Q: How does a small helical binder hold on to a site where exposed aromatic rings, which favor burial, lie beside loop backbone and charged groups, which need water or polar partners? The target is a peptidoglycan domain protein from Actinomycetes.

Target sequence: MANEHSGISRRKVLYTAAIGVPAVGALGLGANFAAASVAQPTLEADGWWGQQTTVQLQKFIFTLYAQELGKPTYGYEEGIIKFQPAIRKKENPGLGSGWDWAADDGTQGYDFTIYYLQRWLGVETDGLIGPNTIKALQTHYSITADGRLDGPSDTIKALQNELNQHVS

Starting minibinder: QESEEEKKERAKVDKMLSKILNKLPIMKKEGKSAKDLSPKDKKKVEYLIKSLKKQGDTFKLKFLLEKLAQ

A: Every structure and outcome here is computed from models of the complex, not measured. Initially, binder Leu17, Leu21, Phe59, Lys60 and Phe63 gather around target Phe112, while binder Ser18 hydrogen-bonds to the backbone of target Tyr110.

Q: Is p.Ser18Met + p.Leu21Ile + p.Asn22His + p.Phe63Glu an improvement on that binder or a regression?

A: A large predicted regression, with no reliable pose. Binder Phe63, in helix 3, had packed against target Tyr110, Phe112 and Tyr115. A carboxylate may be costly among those rings, though the helix 1 replacements could also matter.

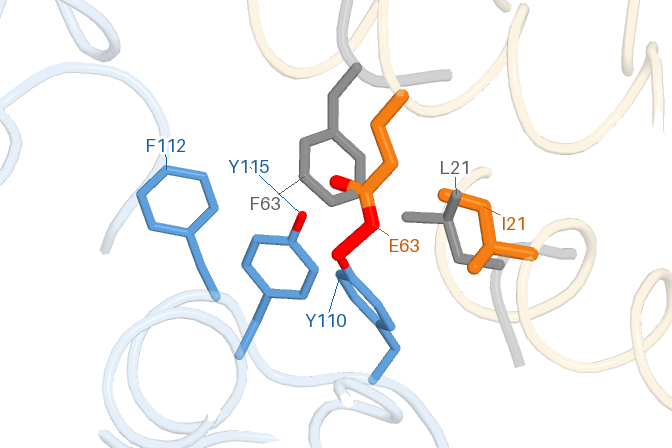
Binder p.Phe63Glu and p.Leu21Ile, with old side chains gray and new ones orange, beside target Tyr110, Phe112 and Tyr115 in blue. Here and below, any dashes link polar atoms that lie close in one sampled model; a bond that most other predictions lack is treated as absent in the text.

Q: Would p.Phe59Asp + p.Lys60Asp + p.Phe63His bind more weakly than the running best, or more strongly?

A: Far more weakly, the prediction says, and its placement is uncertain. Binder loop residue Phe59 had rested on target Leu69, Phe112 and Tyr116, a greasy patch that probably suits aspartates poorly.

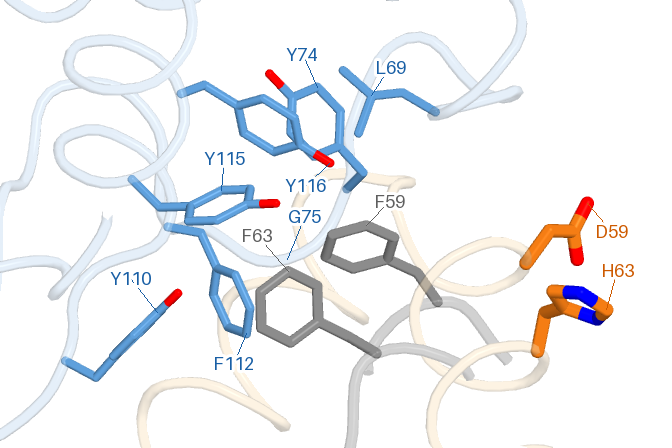
Binder p.Phe59Asp and p.Phe63His, overlaid on the earlier pose, with target Leu69, Tyr110 and Phe112.

Q: Does the binder do better with p.Leu17Phe + p.Ser18Gly + p.Phe59Leu?

A: No, predicted binding is much worse, and no dependable complex emerges. Binder positions 17 and 59, which had both touched target Phe112, stay hydrophobic, so shape may matter too.

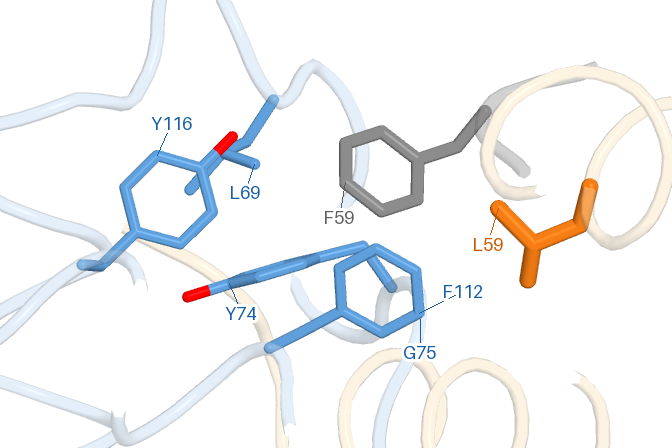
Binder p.Phe59Leu, overlaid on the earlier pose, with target Leu69, Phe112 and Tyr116.

Q: Is it a worse binder after p.Ser18Ala + p.Asn22Lys + p.Phe59Met?

A: Yes, far worse in the model, with its new contacts unresolved. The binder gives up the Ser18 hydroxyl, the Asn22 amide beside target Gly109, and the Phe59 ring, which flexible methionine may imitate poorly.

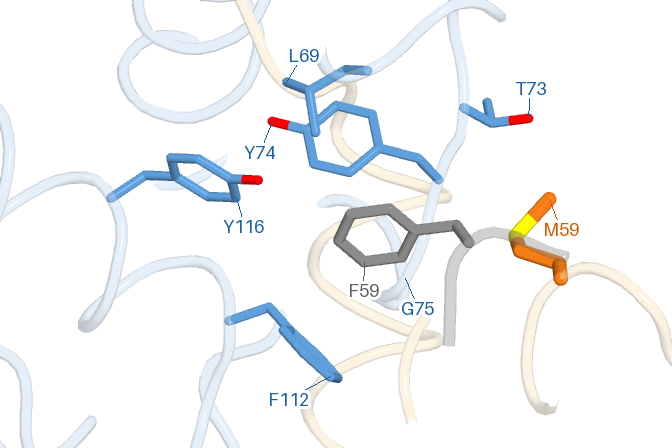
Binder p.Phe59Met, superposed on the earlier pose, with target Leu69, Phe112 and Tyr116.

Q: Is p.Leu21Phe + p.Phe59Trp + p.Lys60Tyr a gain or a loss?

A: A large predicted loss, without a settled pose. The original side chains all met target Phe112, and bulkier rings might crowd one another there.

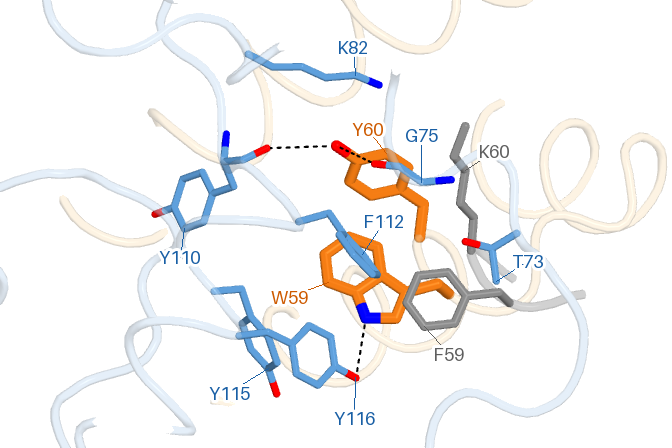
Binder p.Phe59Trp and p.Lys60Tyr with target Tyr110, Phe112, Tyr115 and Tyr116.

Q: Would p.Leu21Met + p.Phe59Met + p.Lys60Ser weaken binding or strengthen it?

A: It is expected to weaken it greatly, and the binder cannot be placed with confidence. The same cluster around target Phe112 now gets flexible methionines and a serine, probably too short to pack as lysine did.

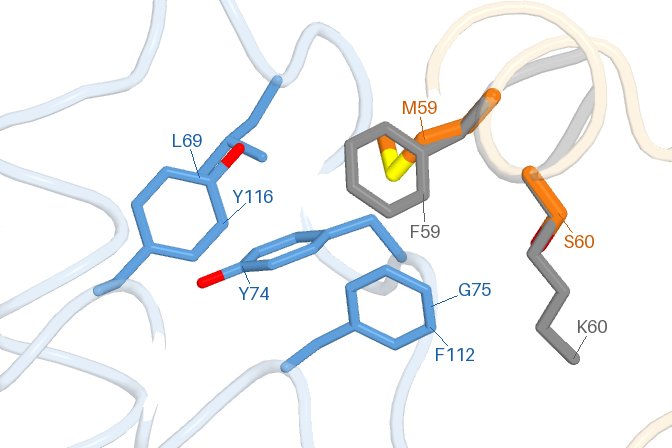
Binder p.Phe59Met and p.Lys60Ser, laid onto the earlier pose, with target Leu69 and Phe112.

Q: Does p.Lys15Arg + p.Ser18Lys + p.Lys60Tyr improve binding?

A: No, computed binding is far worse. Binder Lys15 and Ser18 had lain against target Phe83. Position 18 may lack room for lysine, but there is no trustworthy pose to confirm that.

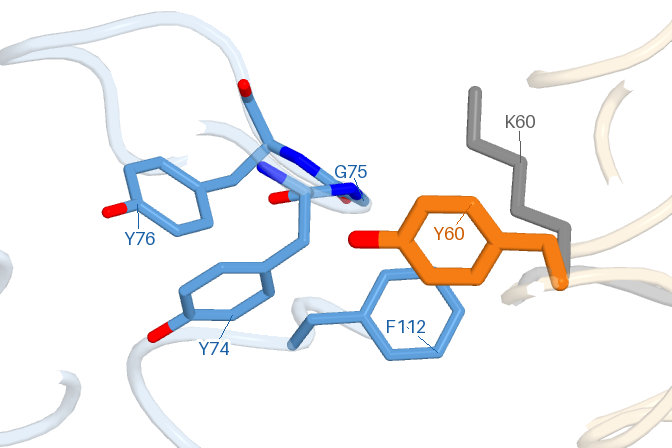
Binder p.Lys60Tyr, overlaid on the earlier pose, with target Tyr74, Tyr76 and Phe112.

Q: Is binding worse after p.Lys19Arg + p.Leu21Phe + p.Phe59Trp + p.Lys60Met?

A: Yes, much worse by prediction, with no clear docking. Binder Lys19 only grazed target Thr107, so suspicion falls more on the remodelled cluster around target Phe112.

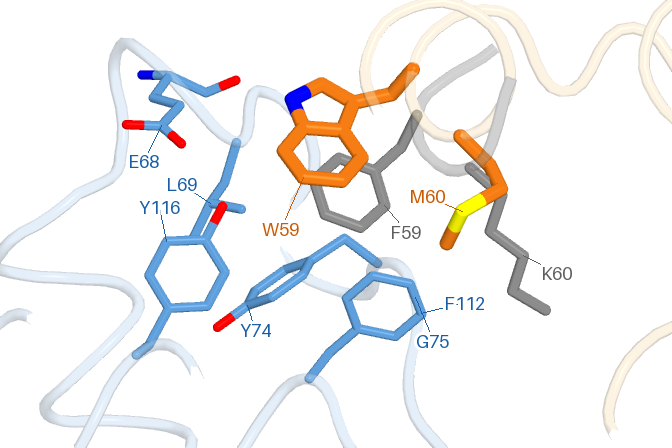
Binder p.Phe59Trp and p.Lys60Met, superposed on the earlier pose, with target Leu69, Phe112 and Tyr116.

Q: Is p.Lys19His + p.Leu21Asp + p.Lys67Glu an advance or a setback?

A: A large predicted setback, leaving the pose undetermined. Binder Leu21 had packed against target Tyr110 and Phe112, where aspartate would likely pay to shed water. The charge also reverses at peripheral binder position 67.

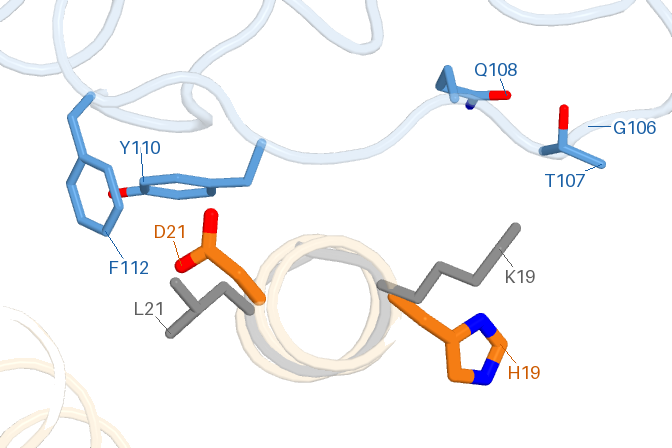
Binder p.Leu21Asp and p.Lys19His, laid onto the earlier pose, with target Thr107, Tyr110 and Phe112.

Q: Would p.Ser18Gly + p.Pro25Asn + p.Phe63His bind more weakly or more strongly?

A: More strongly, by prediction, and it becomes the running best. Binder His63 keeps the packing against target Tyr110, Phe112 and Tyr115 and adds a hydrogen bond to that Tyr110. Binder Gly18 loses serine's hydrogen bond, while Asn25 brushes target Tyr110 and Asp126. A polar ring plausibly suits tyrosines, and removing proline may relax helix 1, but neither effect is isolated. Binder Gly18 and His63 each appeared in an earlier losing step, so the accompanying replacements matter.

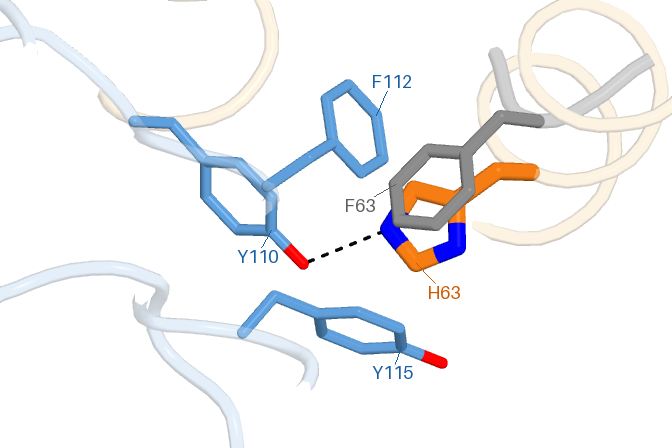
Binder p.Phe63His with target Tyr110, Phe112 and Tyr115.

Q: Does that design bind better with p.Gly18Ser + p.Lys19Leu + p.Glu46Ile?

A: No, it is predicted to bind about the same, so the running best stands. Binder Ser18 again hydrogen-bonds to target Tyr110's backbone, and binder Leu19 and Lys67 settle against target Thr107 and Tyr110, respectively. Binder position 46, in helix 2, has no steady contact either way. Added contacts need not bring a gain.

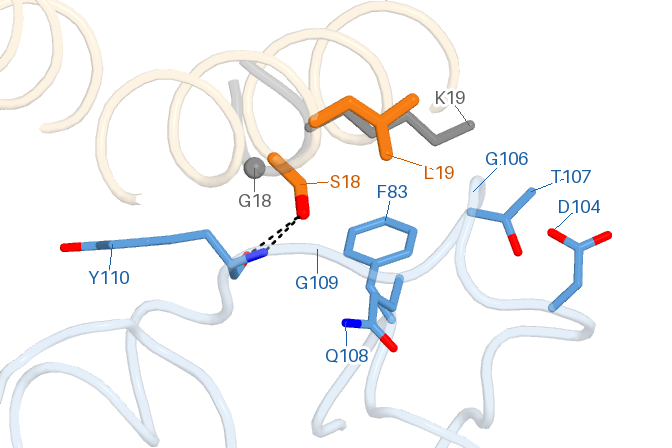
Binder p.Gly18Ser and p.Lys19Leu with target Phe83, Thr107 and Tyr110.

Q: Is the binder worse after p.Arg10Lys + p.Asn25Ile + p.Asp57Glu + p.Lys67Asp?

A: Yes, far worse as modelled, with no reliable placement. The old residues touched the target lightly at most, so the contacts do not explain this result.

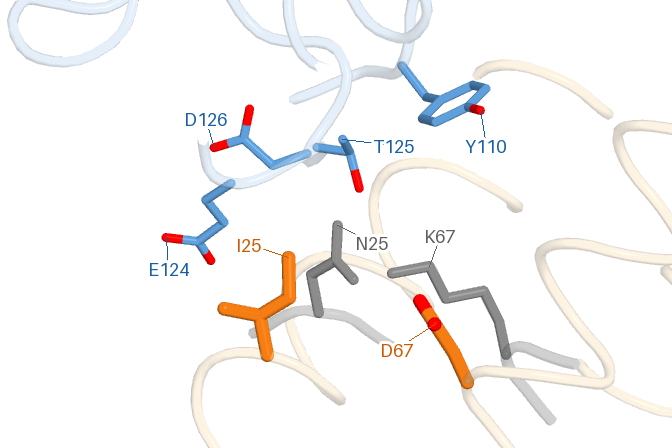
Binder p.Asn25Ile and p.Lys67Asp with target Tyr110, Glu124, Thr125 and Asp126.

Q: Is p.Leu21Phe + p.Asn25Lys + p.Phe59Lys + p.His63Val an improvement or a regression?

A: A large computed regression, lacking a convincing pose. Valine cannot reproduce binder His63's hydrogen bond to target Tyr110, and lysine at binder position 59 probably fits the nonpolar patch badly.

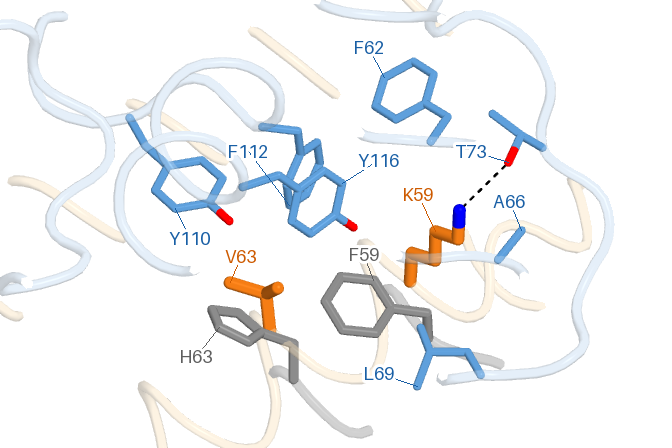
Binder p.Phe59Lys and p.His63Val with target Leu69, Tyr110, Phe112 and Tyr116.

Q: Would p.Glu2Asp + p.Lys29Arg + p.Phe59Leu make binding weaker or stronger?

A: Much weaker, the model suggests, with the new interface uncertain. Binder Glu2 had no steady contact, Lys29 only skimmed target Glu124, and both positions keep their charge. Losing the binder's Phe59 ring is the likeliest cause, though unproven.

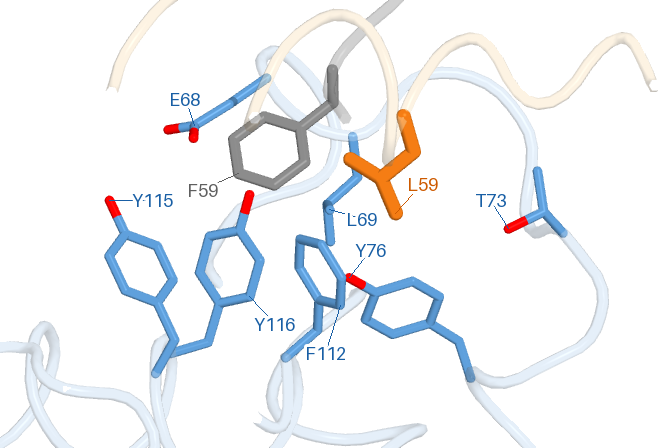
Binder p.Phe59Leu with target Leu69, Tyr76, Phe112 and Tyr116.

Q: Is binding better with p.Val13Thr + p.Lys19Leu + p.Leu48Ile + p.Lys62Pro?

A: Yes, predicted binding is better, and all four replacements are kept. Binder Leu19 packs against target Thr107, whereas lysine had grazed target Gln108. The other three positions make no steady contact before or after. Elsewhere, binder Thr58 gains a hydrogen bond to target Leu69's backbone, and binder Phe59 reaches target Tyr76. The nearby proline might reshape that binder loop. Binder Leu19 also appeared in a neutral step, so it cannot simply take the credit.

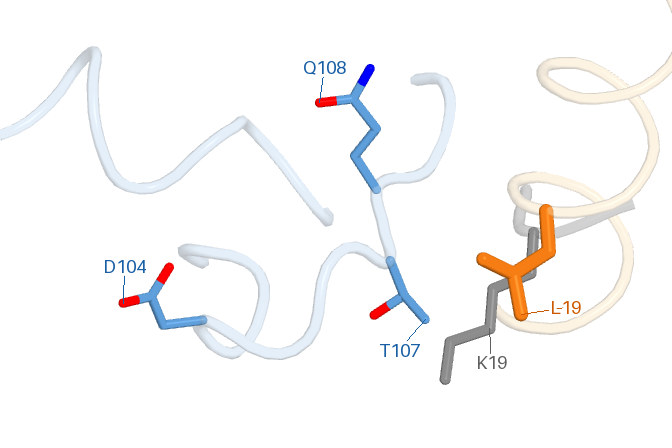
Binder p.Lys19Leu with target Asp104, Thr107 and Gln108.

Q: Is that design worse after p.Arg10Asn + p.Leu17Phe + p.Asn25Tyr?

A: Yes, far worse by prediction, with no dependable pose. Binder Arg10 had lain against target Tyr74 and, although near target Lys82, formed a salt bridge with target Glu78 that asparagine cannot make. Phenylalanine at binder position 17 may also crowd target Phe112.

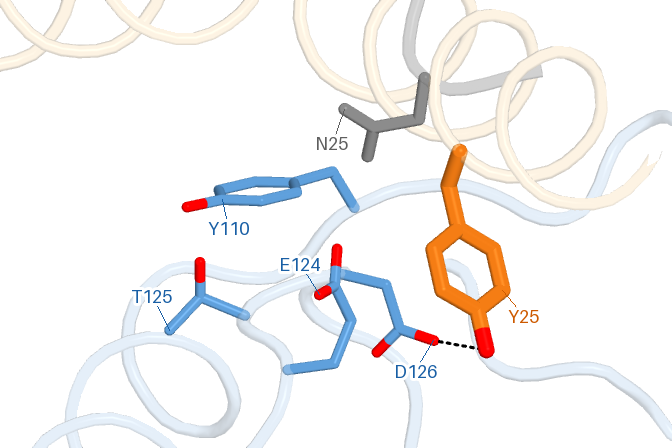
Binder p.Asn25Tyr with target Tyr110, Glu124, Thr125 and Asp126.

Q: Which design is best overall?

A: The one combining p.Ser18Gly + p.Pro25Asn + p.Phe63His with p.Val13Thr + p.Lys19Leu + p.Leu48Ile + p.Lys62Pro. It is predicted to bind far better than the start, through a confidently modelled interface.

Its sequence: QESEEEKKERAKTDKMLGLILNKLNIMKKEGKSAKDLSPKDKKKVEYIIKSLKKQGDTFKLPHLLEKLAQ

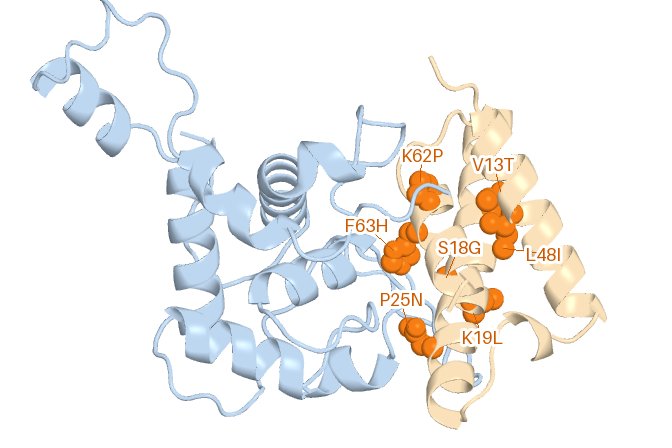
The whole final complex, with the target pale blue, the binder pale orange and side chains that differ from the start as orange spheres.

Q: What does this target want from a binder?

A: The predictions favor a fitted nonpolar cluster around target Phe112: binder Leu17, Leu21, Phe59 and the long chain of Lys60. Beside it, they favor histidine at binder position 63, a ring that both packs and hydrogen-bonds with target Tyr110. Binder position 18 accepts small glycine or serine, and leucine at 19 covers target Thr107.

Around the rim, binder Arg10, Asp14 and Lys29 pair with target Glu78, Lys82 and Glu124, respectively, while binder Gln1, Glu2, Asn22 and Thr58 supply hydrogen bonds.

The predictions discourage resizing binder positions 17, 21, 59 and 60, or placing acids against the aromatic patch. Every step that altered those four positions fared far worse, though always with several replacements at once, so each position's share remains an inference.